Interviewer: The target is a Zn(2)-C6 fungal-type domain-containing protein from Fusarium oxysporum: MSSRISKSINRKTEERKFLAESIELSREFADMPCSYCFKHQKECLMTADSSRCSECVRRGRSCDGTRVASSLKKLISQEKKLDKDEEEAGEDLLKLHEELAAL

The starting antibody Fv is: VH: EVQLLESGGGLEQPGGSLRLSCVVSGFTFSRSIMNWVRQAPGKGLEWVAIISPGRGRKYHADSVKGRFTISRDDSKNTLFLQMNNLRAEDTAVYYCTTPGGGVSVTGLGFWGQGTLVTVSS VL: DIVMTQSPLSLPVSPGEPASISCRSTQSLLDDGENYLDWYLQKPGQSPQLLIYLASNRYSGVPDRFSGSGSGTYFTLKISRVEAEDFGVYYCVQRYEFSYTFGQGTKLEIK

Predicted starting complex, target first:
């Protein structure tokens, strides 16, 4: 095998490694892990802008993992926060009612 | 602290049904891969089923495929195993188990105490 | 299915002595530089606990007297000095492909 072919193969492998590492640094998880990560119970890290998780990028394979769009994710987080705030407010009202009843 | 609490085991006749539950706390259940593993009395461990987070990629062992269904309710932090058409060989302690809240490269680090299912006539 | 075969099935040992348990698979568990083989200990009356993942990595809280090695189709768990809390049944398991399969177990017991 010629050294030019060997160098080309090594450069593509290093490019995939670099891209995979940048996805991994984000610490953003796929909302549904891909089949490869699922089978092996591995972390399936995937940015909102990526079509593939870090593991599939490293291996040069297609990825069937999914991410919810960033705007929808923000709305889901806002809903969760509002639900928590509502629960806390309900607990505060119950505590106040109990204090008033004790008077 | 991580807790996995199984319930729903009991005595059943062949052909009957049971539903096992596992209530989870101490990590983000909605991001976790969850498993059922069973152990017949005096025997080794046998993997039964796995479910992913999200829309629930699922896989069942051939010995239970078509009879058992793994499922999850993320709003209640609960994993389920619906067991239909029970057989004597399904008699085992059933464990709820997981790598944890984030999907990681570790194996099954967290295990419940198990729930006993006995199938006899 | 990948068959996992452990040896020995019973291993009598005195506290303070070393122990070695092997696990063999009917096909390679190596995928892209990682061996999808884990080790568990089940103490009497307890749930299994993870010791080693991906052939050689100690799980959190596992003492350094436990070590795993091997690649492909042959794997070894070693205990450099057995302590009282180490007795029980040891299992290897593959997560290379579904269905995940366990070895039959090795009972580590007091000599």
């Amino acid at each position: 095998m010629s050294s030019r072919i060997s160098k080309s193969i090594n450069r593509k492998t290093e490019e995939r490694k670099f891209l995979a590492e940048s996805i991994e640094l984000s610490r953003e998880f796929a909302d549904m892990p891909c089949s490869y990560c699922f089978k092996h119970q591995k972390e399936c890290l995937m940015t909102a802008d990526s079509s593939r998780c870090s593991e599939c990028v490293r291996r040069g394979r297609s990825c069937d993992g999914t991410r919810v769009a960033s705007s929808l994710k923000k709305l889901i987080s806002q809903e969760k926060k509002l639900d928590k705030d509502e629960e806390e407010a309900g607990e505060d009202l119950l505590k106040l009612h109990e204090e008033l009843a004790a008077l | 602290e991580v807790q996995l609490l199984e319930s729903g085991g009991g005595l059943e006749q062949p052909g009957g049904s049971l539903r096992l539950s596992c209530v989870v706390s101490g990590f983000t259940f909605s991001r976790s891969i969850m498993n059922w593993v069973r152990q017949a009395p005096g025997k080794g461990l046998e993997w039964v089923a796995i479910i992913s987070p999200g829309r629930g990629r699922k896989y069942h062992a051939d010995s239970v495929k078509g009879r058992f269904t793994i499922s999850r309710d993320d709003s209640k932090n609960t994993l389920f195993l619906q067991m239909n058409n029970l057989r004597a060989e399904d008699t085992a302690v059933y464990y709820c188990t997981t790598p944890g809240g984030g999907v990681s490269v570790t194996g099954l680090g967290f295990w419940g105490q198990g729930t006993l299912v006995t199938v006899s006539s | 299915d990948i068959v996992m075969t452990q040896s020995p099935l019973s291993l009598p040992v005195s506290p303070g002595e070393p122990a070695s348990i092997s696990c063999r698979s009917t096909q390679s568990l190596l995928d892209d530089g990682e061996n999808y083989l884990d080790w568990y200990l089940q103490k009497p009356g307890q749930s299994p606990q993870l010791l080693i993942y991906l052939a050689s990595n100690r799980y959190s809280g596992v003492p350094d007297r436990f070590s795993g090695s091997g690649s492909g189709t042959y794997f070894t768990l070693k205990i450099s000095r057995v302590e009282a809390e180490d007795f029980g049944v040891y299992y290897c398991v593959q997560r290379y492909e579904f269905s995940y399969t366990f070895g039959q177990g090795t009972k580590l017991e007091i000599k």

Designer: All structures and changes in binding here are computed predictions, not measurements.

Interviewer: Numbering each chain sequentially, what does VL Tyr36Leu do?

Designer: The tyrosine, in CDR-L1, rests against target His40 and Lys42. Leucine is predicted to impair binding. No reliable pose emerges, so I can only infer that the ring or its polar tip is missed.

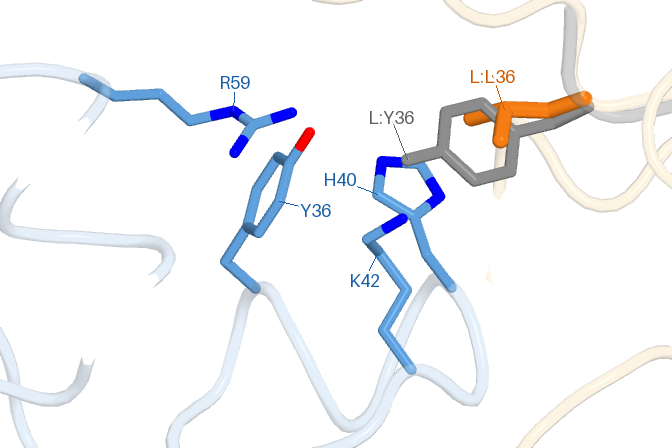
VL Tyr36Leu, old side chain gray and new orange, with target Tyr36, His40, Lys42 and Arg59 in blue. The close-ups each come from a single predicted structure, whose polar contacts are dashed; the text follows the consensus of the predictions, so the two can differ.

Interviewer: And VL Tyr36Arg?

Designer: Arginine replaces the same ring beside target His40 and Lys42. Predicted binding is about unchanged, so the starting design remains the current lead. Arginine only grazes target Lys39, His40 and Gln41. Elsewhere, VH Tyr59 gains contact with target Phe38, while VH Asn35 loses its hydrogen bond to target Gln41. Such shifts may cancel out.

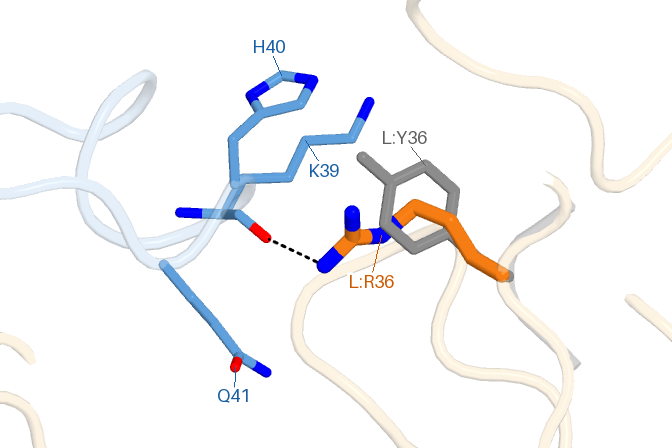
VL Tyr36Arg with target Lys39, His40 and Gln41.

Interviewer: What about VH Val103Lys?

Designer: This CDR-H3 valine just brushes target Glu43. The replacement is predicted to improve binding, and the variant becomes the current lead. Lysine also hardly touches Glu43, so direct contacts don't explain the gain, though longer-range charge attraction might.

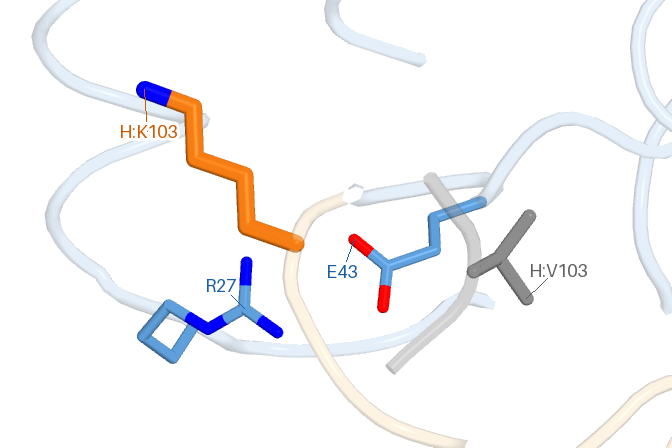
VH Val103Lys with target Arg27 and Glu43.

Interviewer: How does VL Glu34Gln fare?

Designer: The CDR-L1 glutamate forms salt bridges with target Lys42 and Arg59, but also lies near the like-charged target Glu55. Glutamine is predicted to destabilize the complex greatly, and gives no dependable pose. It is similar in size but neutral, suggesting that the salt bridges outweigh any repulsion.

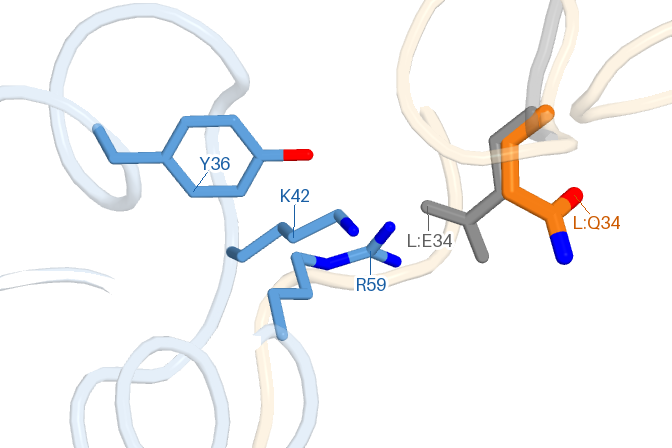
VL Glu34Gln with target Tyr36, Lys42 and Arg59.

Interviewer: What happens with VH Ser52Ile?

Designer: The serine, in CDR-H2, lies against target Pro33 and Phe38. This variant is a far poorer predicted binder and cannot be placed with confidence. Those nonpolar neighbours might suit isoleucine chemically, but there is probably too little room.

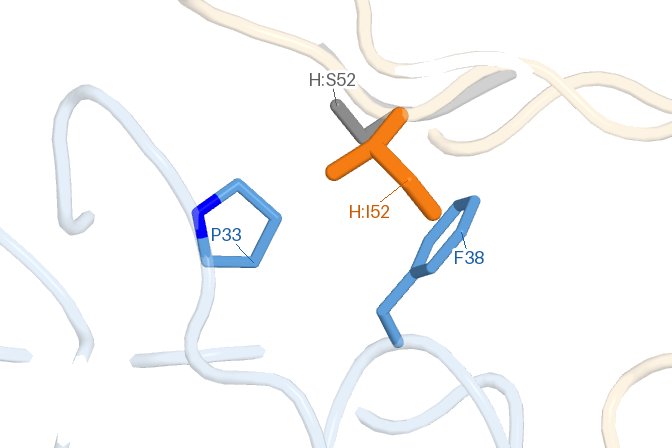
VH Ser52Ile with target Pro33 and Phe38.

Interviewer: And VL Tyr100Thr?

Designer: This CDR-L3 tyrosine hydrogen-bonds to the backbone of target Lys39 and leans on both that residue and target Gln41. Threonine is predicted to diminish binding. Its pose is uncertain, but its hydroxyl likely sits on too short a side chain to reach the same backbone.

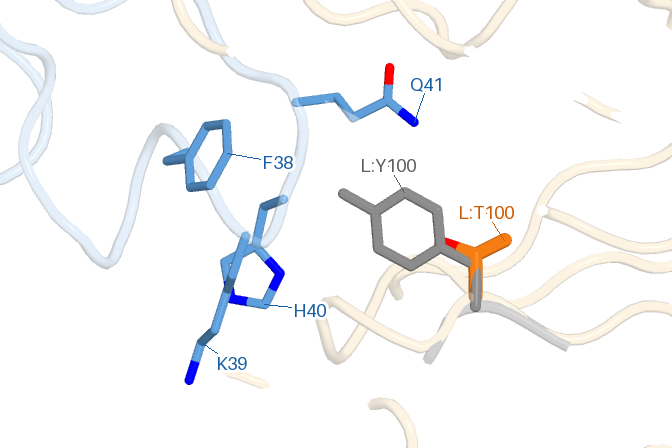
VL Tyr100Thr with target Phe38, Lys39, His40 and Gln41.

Interviewer: What does VH Ser52Phe do?

Designer: It puts an aromatic ring where serine meets target Pro33 and Phe38. The replacement is predicted to impair binding severely, with no trustworthy pose. As with isoleucine, crowding is the likely cause.

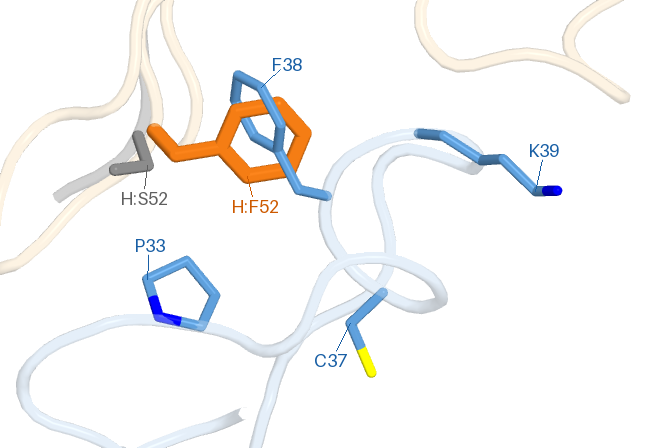
VH Ser52Phe with target Pro33, Cys37, Phe38 and Lys39.

Interviewer: How about VH Asn35Leu?

Designer: The CDR-H1 asparagine hydrogen-bonds to target Gln41. Leucine is predicted to destabilize the complex strongly, and its contacts are unresolved. Although close in size, its side chain cannot hydrogen-bond, which may leave the glutamine's amide without a partner.

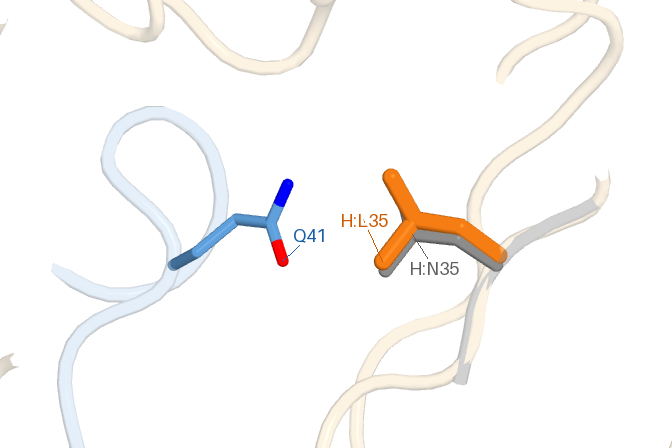
VH Asn35Leu with target Gln41.

Interviewer: And VL Asp31Lys?

Designer: In the current lead, this CDR-L1 aspartate makes a salt bridge with target Arg61. The variant is a much poorer predicted binder, lacking a credible pose. Reversing the charge presumably turns attraction into repulsion at this basic patch.

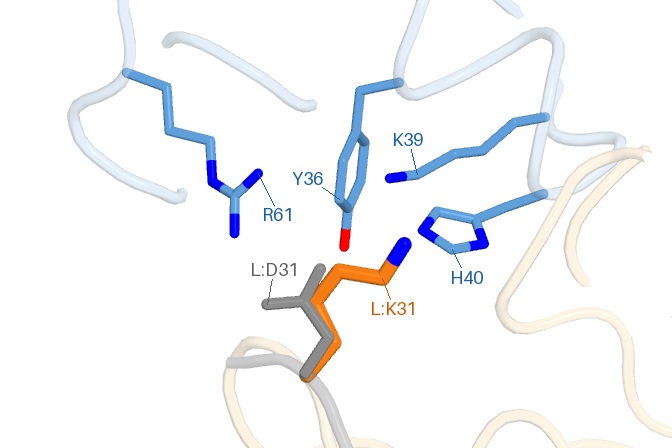
VL Asp31Lys with target Tyr36, Lys39, His40 and Arg61.

Interviewer: What comes of VH Ser52Thr?

Designer: Threonine keeps serine's hydroxyl and adds a methyl group beside target Pro33 and Phe38. It is predicted to diminish binding sharply, and no reliable pose results. Together with isoleucine and phenylalanine, this suggests that the site tolerates almost no extra bulk.

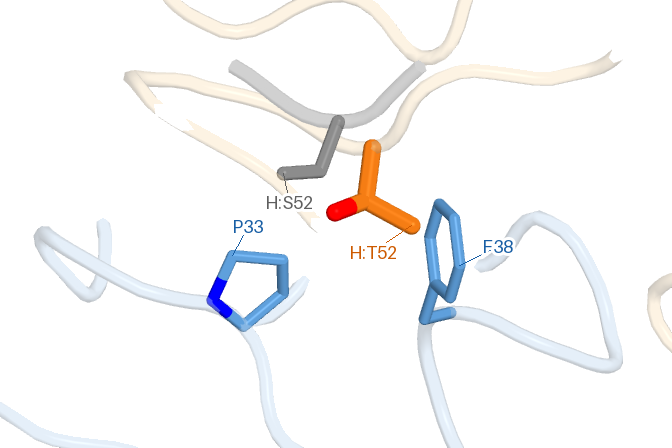
VH Ser52Thr with target Pro33 and Phe38.

Interviewer: What about VH Arg31Asn?

Designer: The arginine, in CDR-H1, rests on target Phe29. Asparagine is predicted to boost binding, and joins VH Val103Lys in the current lead. It touches the same phenylalanine, so the contacts offer no explanation. Arginine lies near target Lys73 in the starting model, making reduced repulsion a tentative possibility.

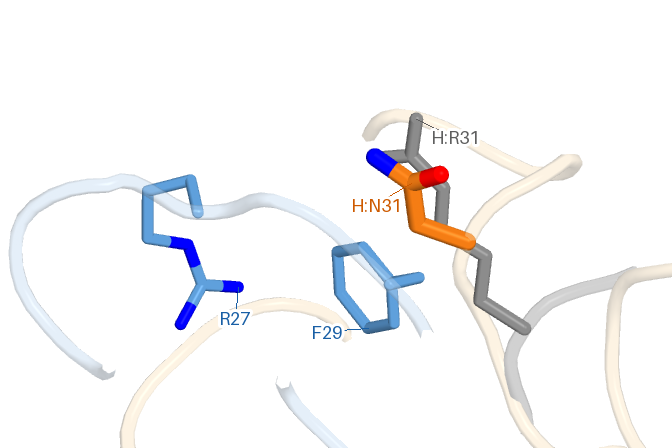
VH Arg31Asn with target Arg27 and Phe29.

Interviewer: How does VL Tyr36Leu fare on this background?

Designer: The tyrosine now hydrogen-bonds to the target's own Tyr36 and Lys42, while lying against target His40 and Lys42. With leucine, the modelled interface deteriorates. The new side chain touches target Lys39 and His40 but makes no hydrogen bonds. Among other shifts, VL Asp32 gains a hydrogen bond to target Tyr36, and VH Asn35 loses its bond to target Gln41. The new contacts apparently fail to repay the lost polar ones.

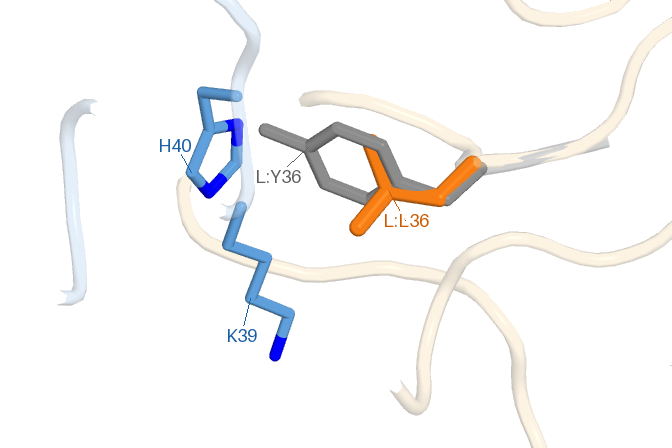
VL Tyr36Leu with target Lys39 and His40.

Interviewer: And VL Glu34Tyr?

Designer: The glutamate pairs with the charges of target Lys42 and Arg59, and also lies along that arginine. Tyrosine is predicted to impair binding greatly, leaving the pose undetermined. As with glutamine, losing the negative charge is the probable cause.

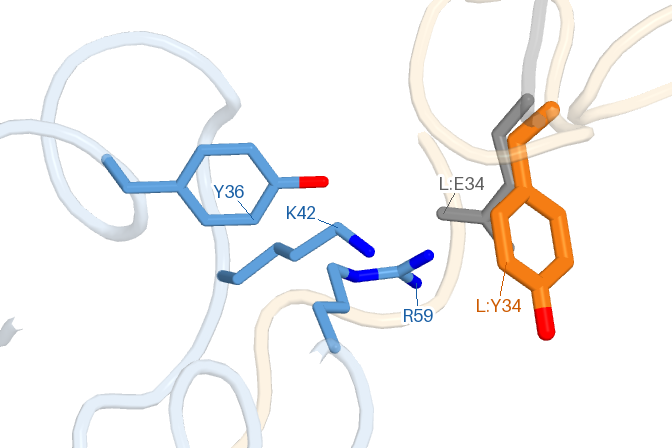
VL Glu34Tyr with target Tyr36, Lys42 and Arg59.

Interviewer: What does VL Tyr36Gln do?

Designer: It swaps in an amide for the ring that engages target Tyr36, His40 and Lys42. Predicted binding holds roughly steady, and the current lead keeps its tyrosine. Glutamine touches and hydrogen-bonds to target His40, while the backbone of VH Gly102 gains a hydrogen bond to target Glu43. These polar contacts may compensate for the ring.

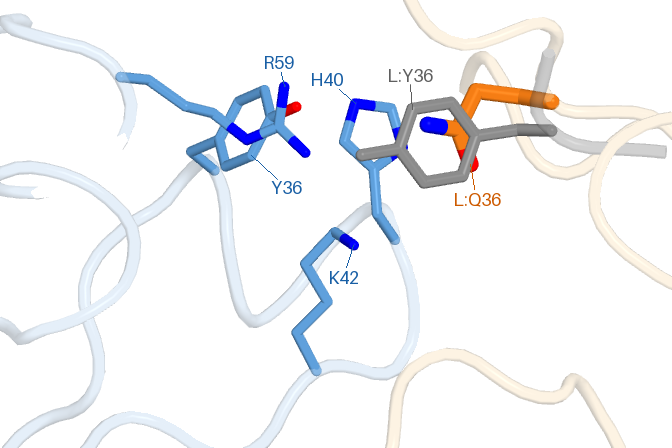
VL Tyr36Gln with target Tyr36, His40, Lys42 and Arg59.

Interviewer: And VL Tyr36Ile?

Designer: Here a branched hydrocarbon replaces the tyrosine next to target Tyr36, His40 and Lys42. The variant is a far poorer predicted binder with no dependable pose. Like leucine, isoleucine lacks the polar end that arginine and glutamine offer, and branching close to the backbone may add strain.

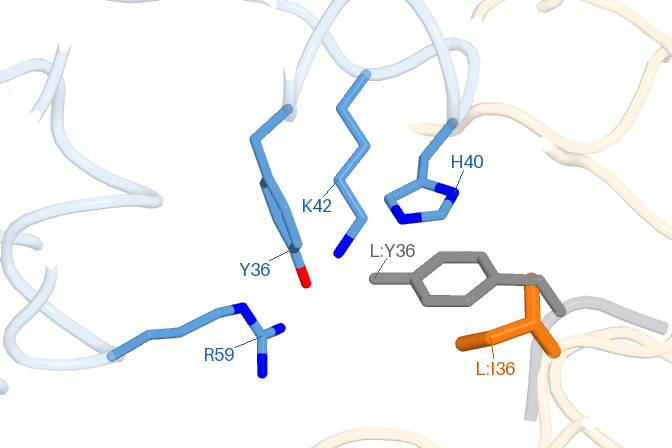
VL Tyr36Ile with target Tyr36, His40, Lys42 and Arg59.

Interviewer: What happens with VH Ile50Ala?

Designer: This CDR-H2 isoleucine contacts target Phe38 and Gln41. Alanine is predicted to stabilize the complex and enters the current lead. It retains only the Phe38 contact, but VH Ile33, Pro53 and Arg57 gain packing against target Phe38, Pro33 and Ser35, respectively. VL Glu34 loses its packing against target Arg59 while keeping the salt bridge. The smaller side chain may let neighbouring VH residues settle closer to the target.

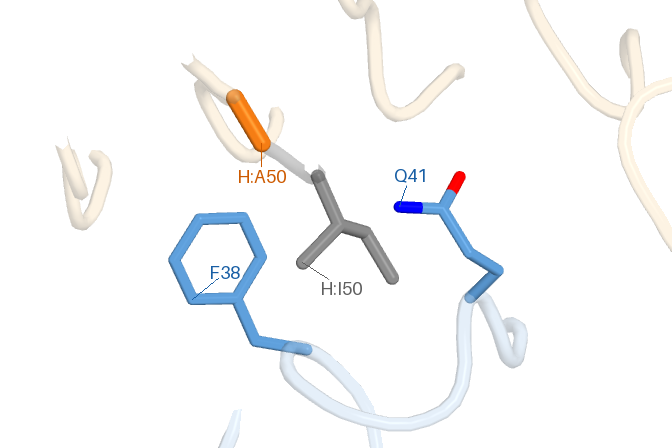
VH Ile50Ala with target Phe38 and Gln41.

Interviewer: Which design is best overall?

Designer: The one carrying VH Arg31Asn/Ile50Ala/Val103Lys, with VL unchanged. It is a far better predicted binder than the start, although confidence in its modelled interface is only moderate.

Its sequence is: VH: EVQLLESGGGLEQPGGSLRLSCVVSGFTFSNSIMNWVRQAPGKGLEWVAAISPGRGRKYHADSVKGRFTISRDDSKNTLFLQMNNLRAEDTAVYYCTTPGGGKSVTGLGFWGQGTLVTVSS VL: DIVMTQSPLSLPVSPGEPASISCRSTQSLLDDGENYLDWYLQKPGQSPQLLIYLASNRYSGVPDRFSGSGSGTYFTLKISRVEAEDFGVYYCVQRYEFSYTFGQGTKLEIK

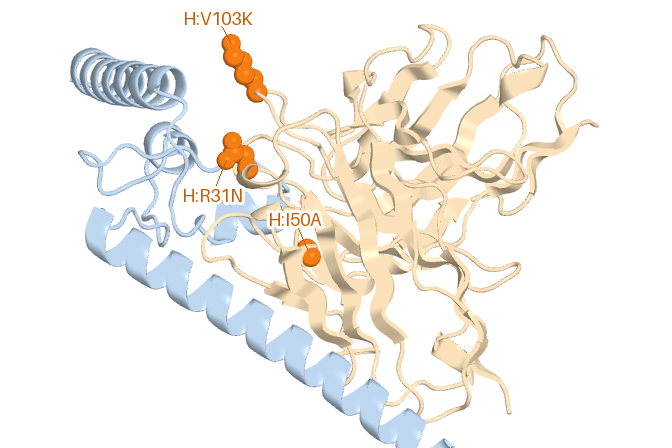
The whole final complex, target pale blue and binder pale orange, with the side chains of VH Arg31Asn/Ile50Ala/Val103Lys as orange spheres.

Interviewer: So what does this target want from a binder?

Designer: The predictions favor an acidic CDR-L1 facing the target's basic residues. In the final model, VL Asp31 pairs with target Lys39, VL Asp32 with target Arg61, and VL Glu34 with target Lys42 and Arg59. They also favor hydrogen-bonding partners along target Lys39 to Lys42: asparagine at VH 35, tyrosine at VL 100, and tyrosine at VL 36, where glutamine or arginine does about as well.

Around target Pro33 and Phe38, they favor small side chains, with alanine at VH 50 and serine at VH 52. Asparagine at VH 31 and lysine at VH 103 are preferred for less certain reasons. VH Arg57, VL Arg95 and VL Phe98 also carry the modelled interface, though no variant tests them.

The changes to avoid, on these predictions, are neutralizing VL Glu34, reversing the charge of VL Asp31, enlarging VH Ser52, shortening VL Tyr100, and putting purely aliphatic side chains at VH 35 or VL 36.